# Mutating an antibody against a Burkholderia DUF3562 protein

A methionine, greasy and flexible, lies on a helix of the target where both chains of the starting antibody reach it. The target is a DUF3562 domain-containing protein from Burkholderia, and the binder is an antibody Fv. Every structure and effect on binding here is a computational prediction, not a measurement.

Target sequence: MHQDTLFDSLLAAARRRSITEGEVMHMLDDEIARLADGARIHDYLRVIAIRRVRERIVSHARAADEAHARRPGAR

Starting Fv: VH: EVQLVESGGGLVQPGGSLRLSCAASGYPISKYEIHWVRQAPGKGLEWIGGIQAGSGQTIFSPKFKGRFTISADTSKNTAYLQMNSLRAEDTAVYYCARAGFFQRFAYWGQGTLVTVSS VL: DIQMTQSPSSLSASVGDRVTITCRASSSISKYYLHWYQQKPGKAPKLLIYSAYVLESGVPSRFSGSRSGTDFTLTISSLQPEDFATYYCQQANTGSTFGQGTKVEIK

Co-folded model of the target and the binder:
Amino acid sequence: MHQDTLFDSLLAAARRRSITEGEVMHMLDDEIARLADGARIHDYLRVIAIRRVRERIVSHARAADEAHARRPGAR
Amino acid sequence: EVQLVESGGGLVQPGGSLRLSCAASGYPISKYEIHWVRQAPGKGLEWIGGIQAGSGQTIFSPKFKGRFTISADTSKNTAYLQMNSLRAEDTAVYYCARAGFFQRFAYWGQGTLVTVSS
Amino acid sequence: DIQMTQSPSSLSASVGDRVTITCRASSSISKYYLHWYQQKPGKAPKLLIYSAYVLESGVPSRFSGSRSGTDFTLTISSLQPEDFATYYCQQANTGSTFGQGTKVEIK
């Protein structure tokens, strides 16, 4: 149940950046493989992976928005 | 390119044992779970279990726990299904599949046939 | 232990028909762990839809998935000749369980 709302939030963030659902799943596959090095993939690792990918997408979107909106001297 | 190839199927008598192999290529098996799924002739798909090859941790359908074991050898990039105390109802095509996020199976082998005949 | 009851067991349809296949979970599952597969005779299953509604790469847009409570539905909006196959749902929320399959045959 928690994963439904968190994943929906991830997909919403991805849609704002025109990142496809397939691309999101590839990002999640890579992140869970990284997190699960030597361990069984558990539900908490999936939640962590979703959060990390969401933060990456949201952080990249903010950086892109700020770069797009920037003028010399702006903060 | 990700590929999975099963081998080791064949004819075996009831009560016998058989070990199937799932040779993976195109990625290191330590990074993903490999799962085993079987299909009896003319029947549906039945999940057996899976392994996180890096840790060796397994999960099984309750139906198969105790008779079947799953292992992996990361140096050979291969997972194994050990089947013991085989019965006629274990006759099936056995597939291995790689699990992605949410345990979706995007990559399957072609299957290997096991026939248990009295 | 979650059972997936798939219906119908088989159906006959013509090219161009809208086809609907349903899987019912015996208890609540997260939609993200519900997947649909297509299987043709002598071949391994092929992933069509994952997480209830997301199309796998290369799958035509005539395929779609939806959920209402514990009922999950696969829809083919306009059946094509290559769509005659057997379809399976899979829950992976707790262990993994497949539905018994739906054979889609030419009318």

HC and LC mark the antibody's heavy and light chain residues, numbered sequentially along each chain. Each mutant is built on, and compared with, the best design so far, called the working design.

## HC F102Y + HC R104K + LC Y33V

HC F102 rests against target F7 and M25, the methionine above. HC R104 also touches M25 and forms a salt bridge with target D29. LC Y33 hydrogen-bonds to target Q3 and D43 and lies against R46.

Incorporating these mutations is predicted to reduce affinity. The mutant has no reliable modelled pose, so the cause cannot be traced, and the starting Fv remains the working design.

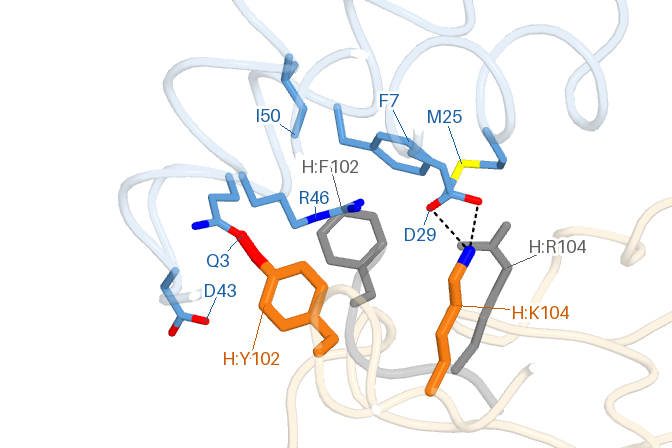
HC F102Y and R104K near target F7, M25 and D29, with old side chains gray, new ones orange and target residues blue. Dashes in these pictures mark polar contacts in a single prediction; only those that persist from model to model count as bonds in the text.

## HC Q57M + HC F101Y + LC Y32F

HC Q57 hydrogen-bonds to the backbone of target R40. HC F101 sits among target M25, L28, I32, R46, A49 and I50, its backbone bonded to D29. LC Y32 touches target F7 and hydrogen-bonds to D8 and the D4 backbone.

If tested, this mutant should come out behind the working design. Its placement is uncertain, and it is dropped. It removes polar partners while bringing a hydroxyl to a mostly nonpolar pocket, and either could be costly.

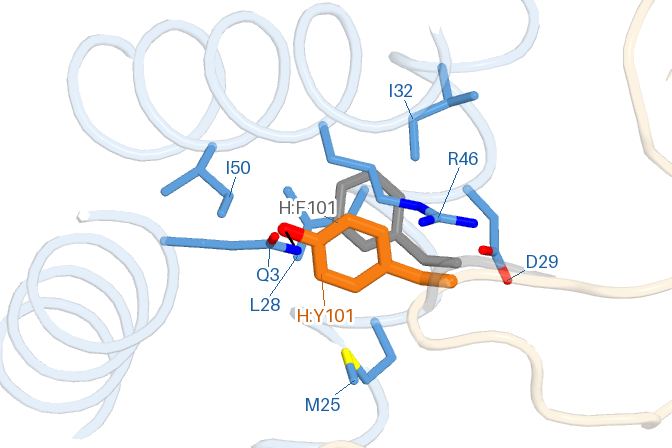
HC F101Y among target M25, L28, I32 and I50.

## HC G54L + HC F101Y

HC G54, in CDR-H2, only grazes target G38, while HC F101 occupies the pocket just described.

This sequence is predicted to bind more loosely, again without a dependable pose, and is discarded. F101Y recurs in these losses, suggesting that the pocket resists a hydroxyl, but it is never tried alone. Replacing a loop glycine could also hurt.

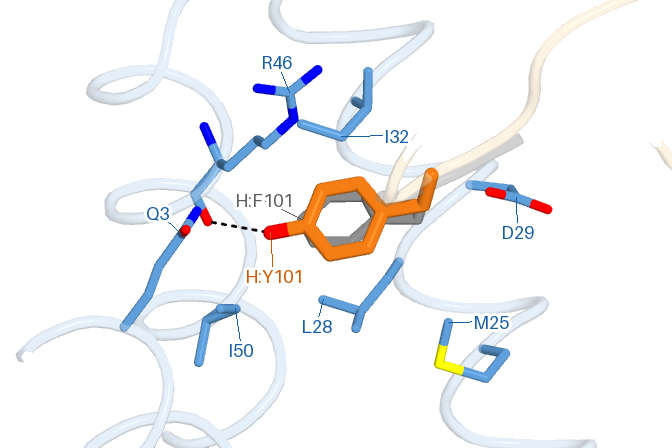
HC F101Y with target L28, D29, I32 and R46.

## LC S28N

LC S28, in CDR-L1, just brushes target M1.

Against the target, S28N makes for an essentially unchanged binder in the prediction. The asparagine finds no lasting partner, so this position seems peripheral. Serine stays.

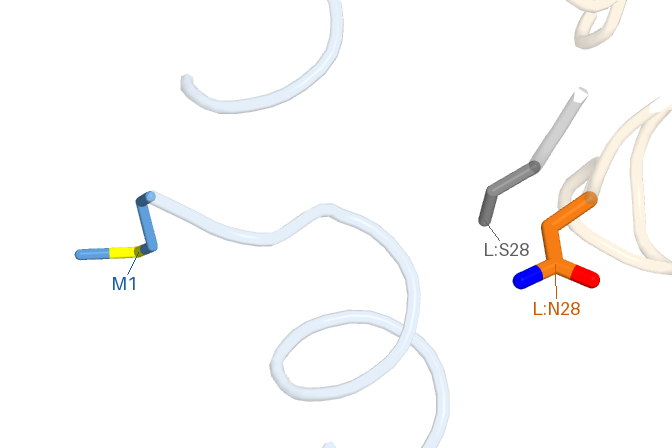
LC S28N beside target M1.

## LC Y33P

LC Y33 bonds to target Q3 and D43 and leans on R46.

The computed affinity of Y33P is higher, and it becomes the working design. Proline hardly reaches Q3 and R46, but contacts appear elsewhere: HC Y32 with target D29, HC F102 with R46, and a hydrogen bond from LC S30 to Q3. The tyrosine's bonds seem dispensable, and the gain may come from neighbors settling differently.

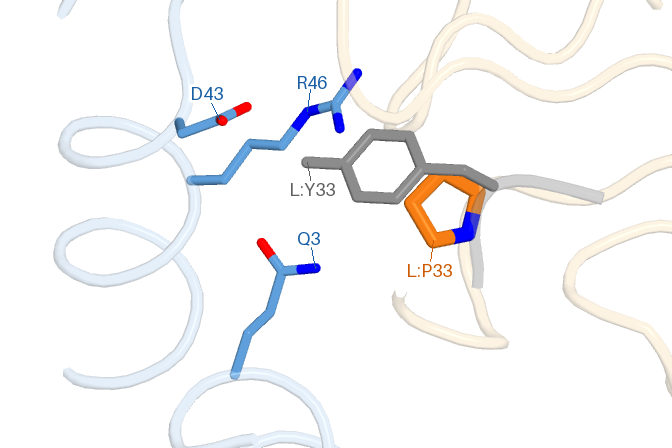
LC Y33P with target Q3, D43 and R46.

## LC P33Y + LC Y50G

LC P33 skims target Q3 and R46. LC Y50, a framework residue, covers target M25 and hydrogen-bonds to the G22 backbone.

This variant is expected to keep its affinity and is not adopted. The restored tyrosine bonds to R46, glycine loses touch with the target, and the pose shifts. HC Y32 gains a bond to target D30, while LC S30 loses its bonds to Q3 and D4. Gains and losses may cancel.

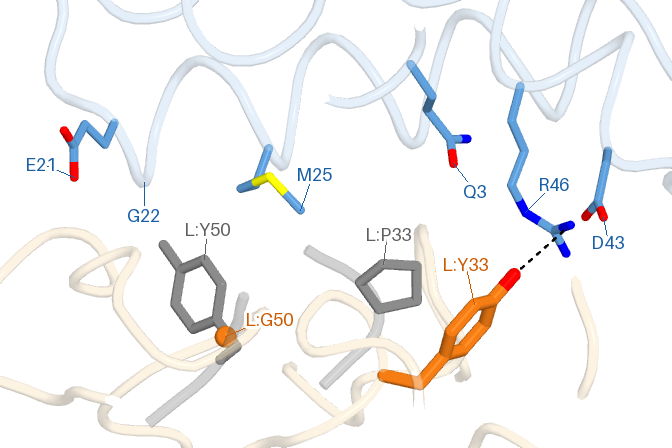
LC P33Y and Y50G with target G22, M25 and R46.

## LC S30V + LC Y50R + LC A92E

LC S30 hydrogen-bonds to target Q3 and D4, LC Y50 meets G22 and M25, and the LC A92 backbone bonds to R46.

Incorporating this set is predicted to lower affinity, so it is rejected. In a different pose, LC R50 pairs with target D29 and LC E92 with R46, while V30 makes no stable contact. The new salt bridges apparently do not repay the disruption of the earlier arrangement.

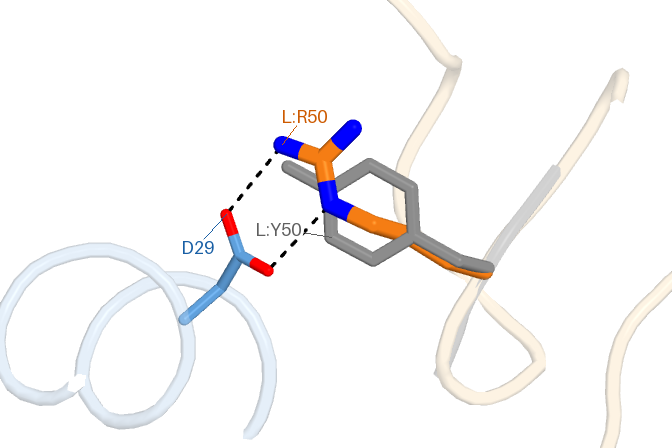
LC Y50R near target D29, with the old binder laid onto the new pose.

## LC P33F

LC P33 has only slight contact with target Q3 and R46.

If tested, P33F should come out level with the working design, so proline stays. The ring lies against R46 and HC E33 gains a salt bridge to target R40, but the bonds from LC S30 to Q3 and LC A92 to R46 disappear. That such different side chains tie suggests that small size is not what matters here.

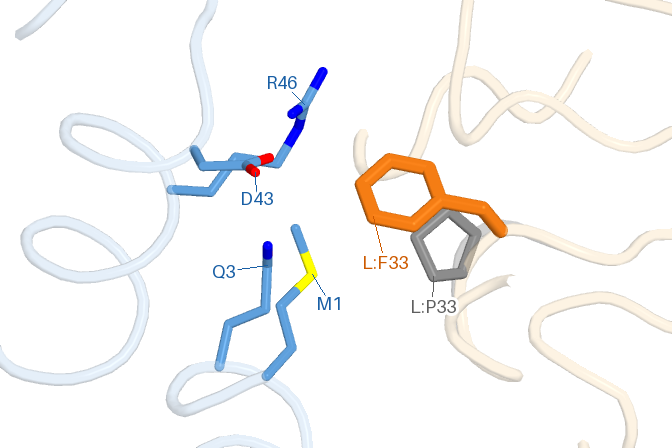
LC P33F with target Q3, D43 and R46.

## HC Y32F

HC Y32, in CDR-H1, rests against target D29.

The sequence containing Y32F is modelled to bind about as tightly and is not kept. Phenylalanine preserves the contact, so the hydroxyl seems to add little.

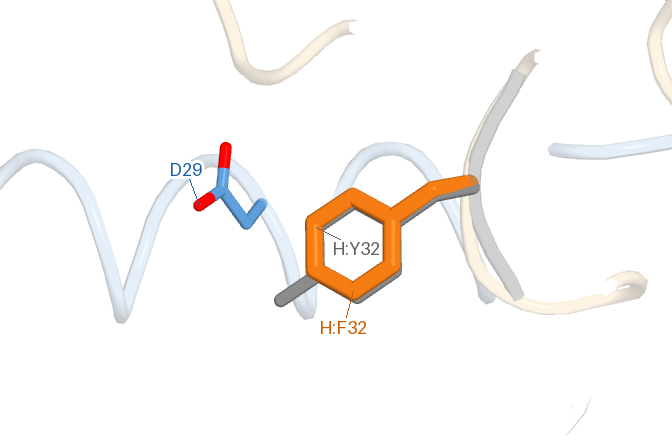
HC Y32F beside target D29.

## HC Q52R + HC S55K

In CDR-H2, HC Q52 grazes target A36 and A39, and HC S55 touches G38.

Against the target, this pair makes for a better predicted binder, and both mutations are carried forward. R52 hydrogen-bonds to the backbone of target I32, K55 has no consistent partner, and LC Y32 gains contact with target L11. Arginine's reach may help, as may positive charge near an acidic stretch of the target, but neither mutation is isolated.

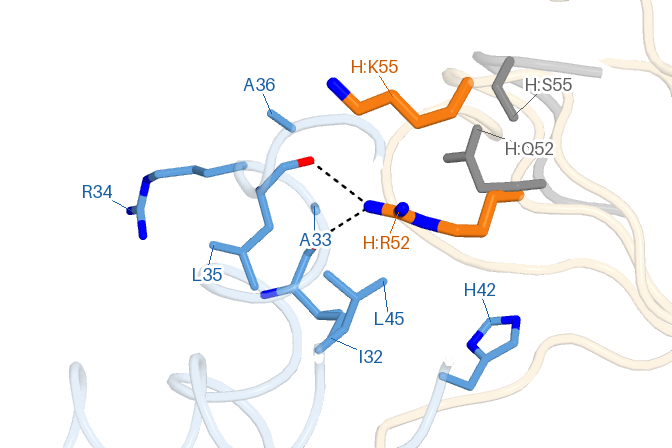
HC Q52R and S55K near target I32, A33 and A36.

## LC Y32N

LC Y32 lies along target D4, F7, D8 and L11 and hydrogen-bonds to D8.

The computed affinity of Y32N is similar, leaving the working design unchanged. Asparagine keeps contact with F7 and bonds to the Q3 backbone, and LC K31 gains a salt bridge to D8, though HC R52 loses its bond to I32. Polar contacts seem able to stand in for the ring.

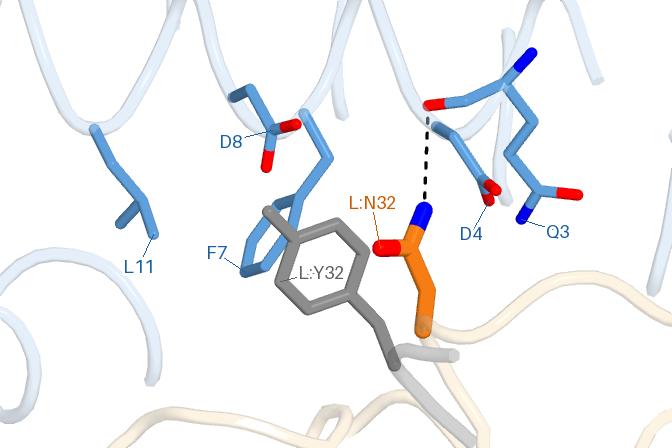
LC Y32N with target Q3, D4, F7, D8 and L11.

## LC S30N

LC S30 hydrogen-bonds to target D4.

The S30N variant is predicted to gain affinity and becomes the working design. Asparagine lies against both Q3 and D4. Its longer, still polar side chain probably covers the start of this helix better than serine does.

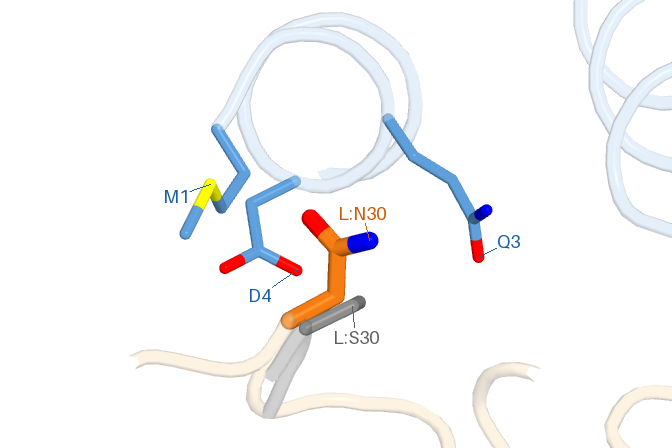
LC S30N with target M1, Q3 and D4.

## HC Q57S + LC Y32N + LC P33F

HC Q57 now touches target G38 and A39, LC Y32 spans D4, F7, D8 and L11, and LC P33 skims Q3 and R46.

Incorporating these mutations is predicted to boost affinity, and all are carried forward. S57 bonds to the backbone of target R40. N32 bonds to the Q3 backbone and touches D4 and F7, while F33 lies against Q3 and R46. Both LC mutations were neutral alone in earlier designs, so the gain could come from S57, the combination or the changed background.

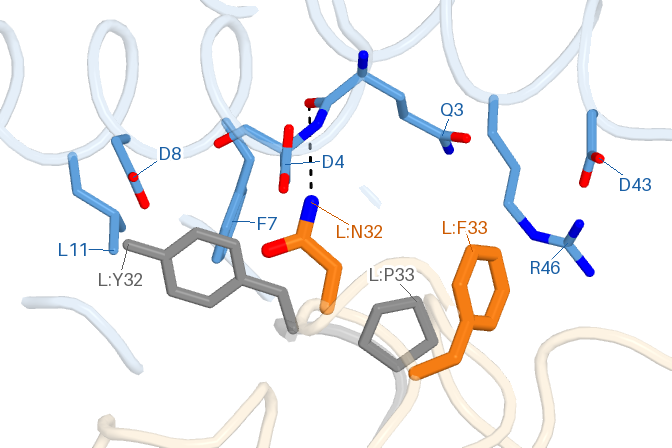
LC Y32N and P33F with target Q3, D4, F7 and R46.

## LC N93Y

LC N93, in CDR-L3, has no persistent contact with the target.

If tested, N93Y should finish level with the working design. Tyrosine finds no partner either, presumably being too far away, and is not kept.

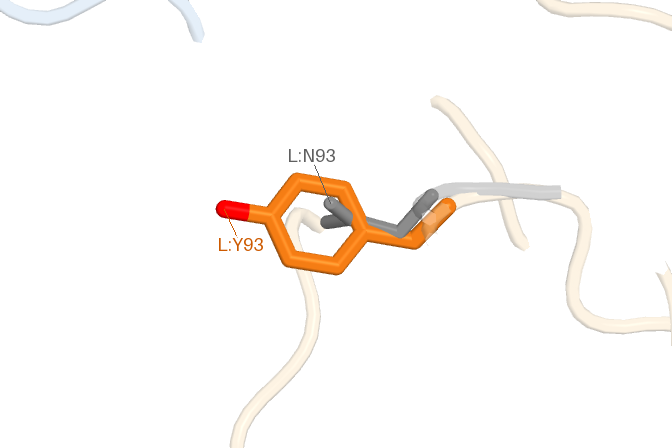
LC N93Y, with no target residue close enough to draw.

## HC R104Y

HC R104 lies against target M25 and forms the salt bridge with D29.

The sequence containing R104Y is predicted to bind far more loosely and is rejected. No trustworthy pose emerges. Tyrosine cannot supply the charge, and since nothing else is mutated, the arginine's pairing with D29 looks like an anchor of the interface.

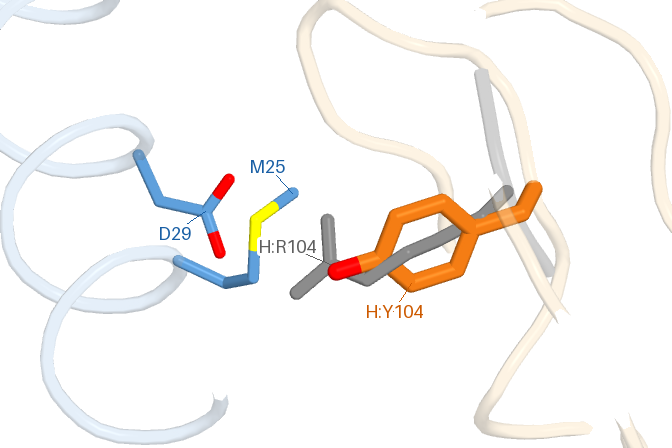
HC R104Y near target M25 and D29, with the mutant laid onto the earlier pose.

## LC Y53S

LC Y53, in CDR-L2, does not steadily engage the target.

Against the target, Y53S makes for a comparable predicted binder and is not adopted. Serine is equally uninvolved, suggesting that the position lies outside the interface.

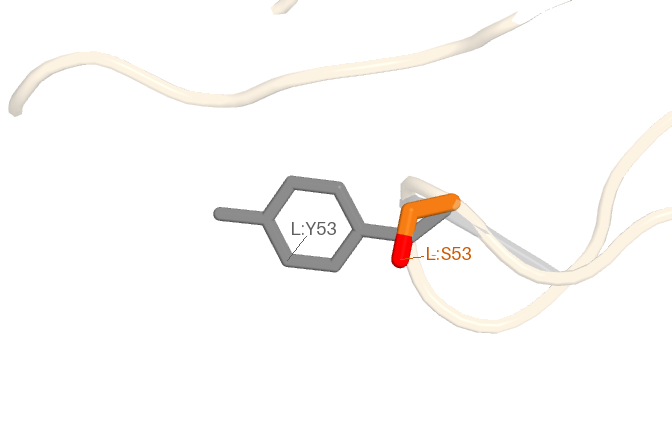
LC Y53S, with no target residue within drawing range.

## HC F102L + LC Y50K + LC V54L

HC F102 contacts target F7, M25 and R46. LC Y50 also touches M25, and LC V54 meets target E21.

The computed affinity of this mutant is far lower, its pose is unresolved, and it is discarded. Stripping aromatic rings from around M25 is a plausible cause, though blame cannot be divided. LC Y50G was tolerated alongside P33Y, so suspicion falls more on losing F102 or adding lysine.

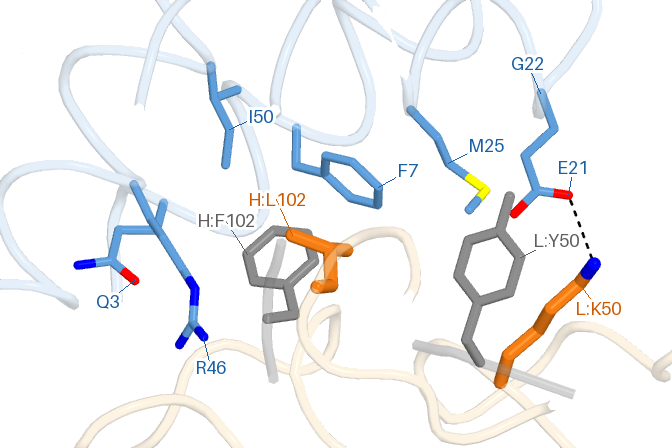
HC F102L and LC Y50K around target F7, E21, M25 and R46.

## The final design and what the target favors

The overall best design carries HC Q52R + S55K + Q57S and LC S30N + Y32N + Y33F relative to the start. It is predicted to bind far better, with a confidently modelled interface.

Final Fv: VH: EVQLVESGGGLVQPGGSLRLSCAASGYPISKYEIHWVRQAPGKGLEWIGGIRAGKGSTIFSPKFKGRFTISADTSKNTAYLQMNSLRAEDTAVYYCARAGFFQRFAYWGQGTLVTVSS VL: DIQMTQSPSSLSASVGDRVTITCRASSSINKNFLHWYQQKPGKAPKLLIYSAYVLESGVPSRFSGSRSGTDFTLTISSLQPEDFATYYCQQANTGSTFGQGTKVEIK

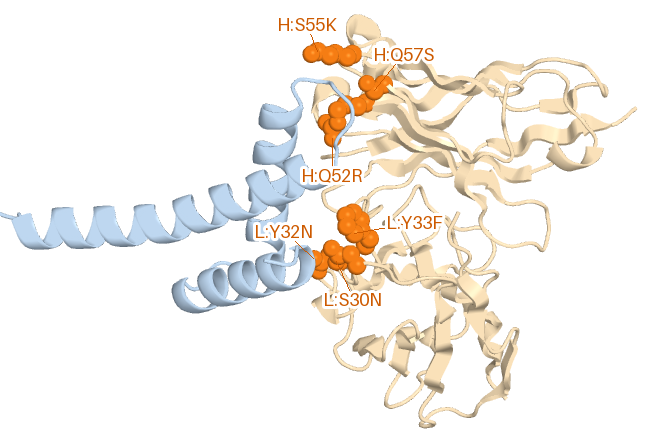
The final complex, with the target pale blue, the binder pale orange and side chains that differ from the start as orange spheres.

The predictions favor an intact CDR-H3: phenylalanine at HC 101 in the pocket formed by target M25, L28, I32 and I50, phenylalanine at HC 102 against F7, M25 and R46, and arginine at HC 104 facing D29. Every mutant altering these positions does worse in the modelling, though only R104Y is tried alone.

The computed gains come from the flanks. Along target Q3, D4, F7 and D8, the favored design has asparagines at LC 30 and 32, lysine at LC 31 and a side chain without a hydroxyl, such as phenylalanine, at LC 33. At the target loop from G38 to I41, it offers HC R52, K55 and S57, which all end up bonded to the target's backbone.

The predictions argue against removing the charge opposite D29 and, less firmly, against adding hydroxyls to the CDR-H3 rings or putting a positive charge at LC 50. The mutations tried at LC 28, 53 and 93, which scarcely reach the target, offer no expected benefit.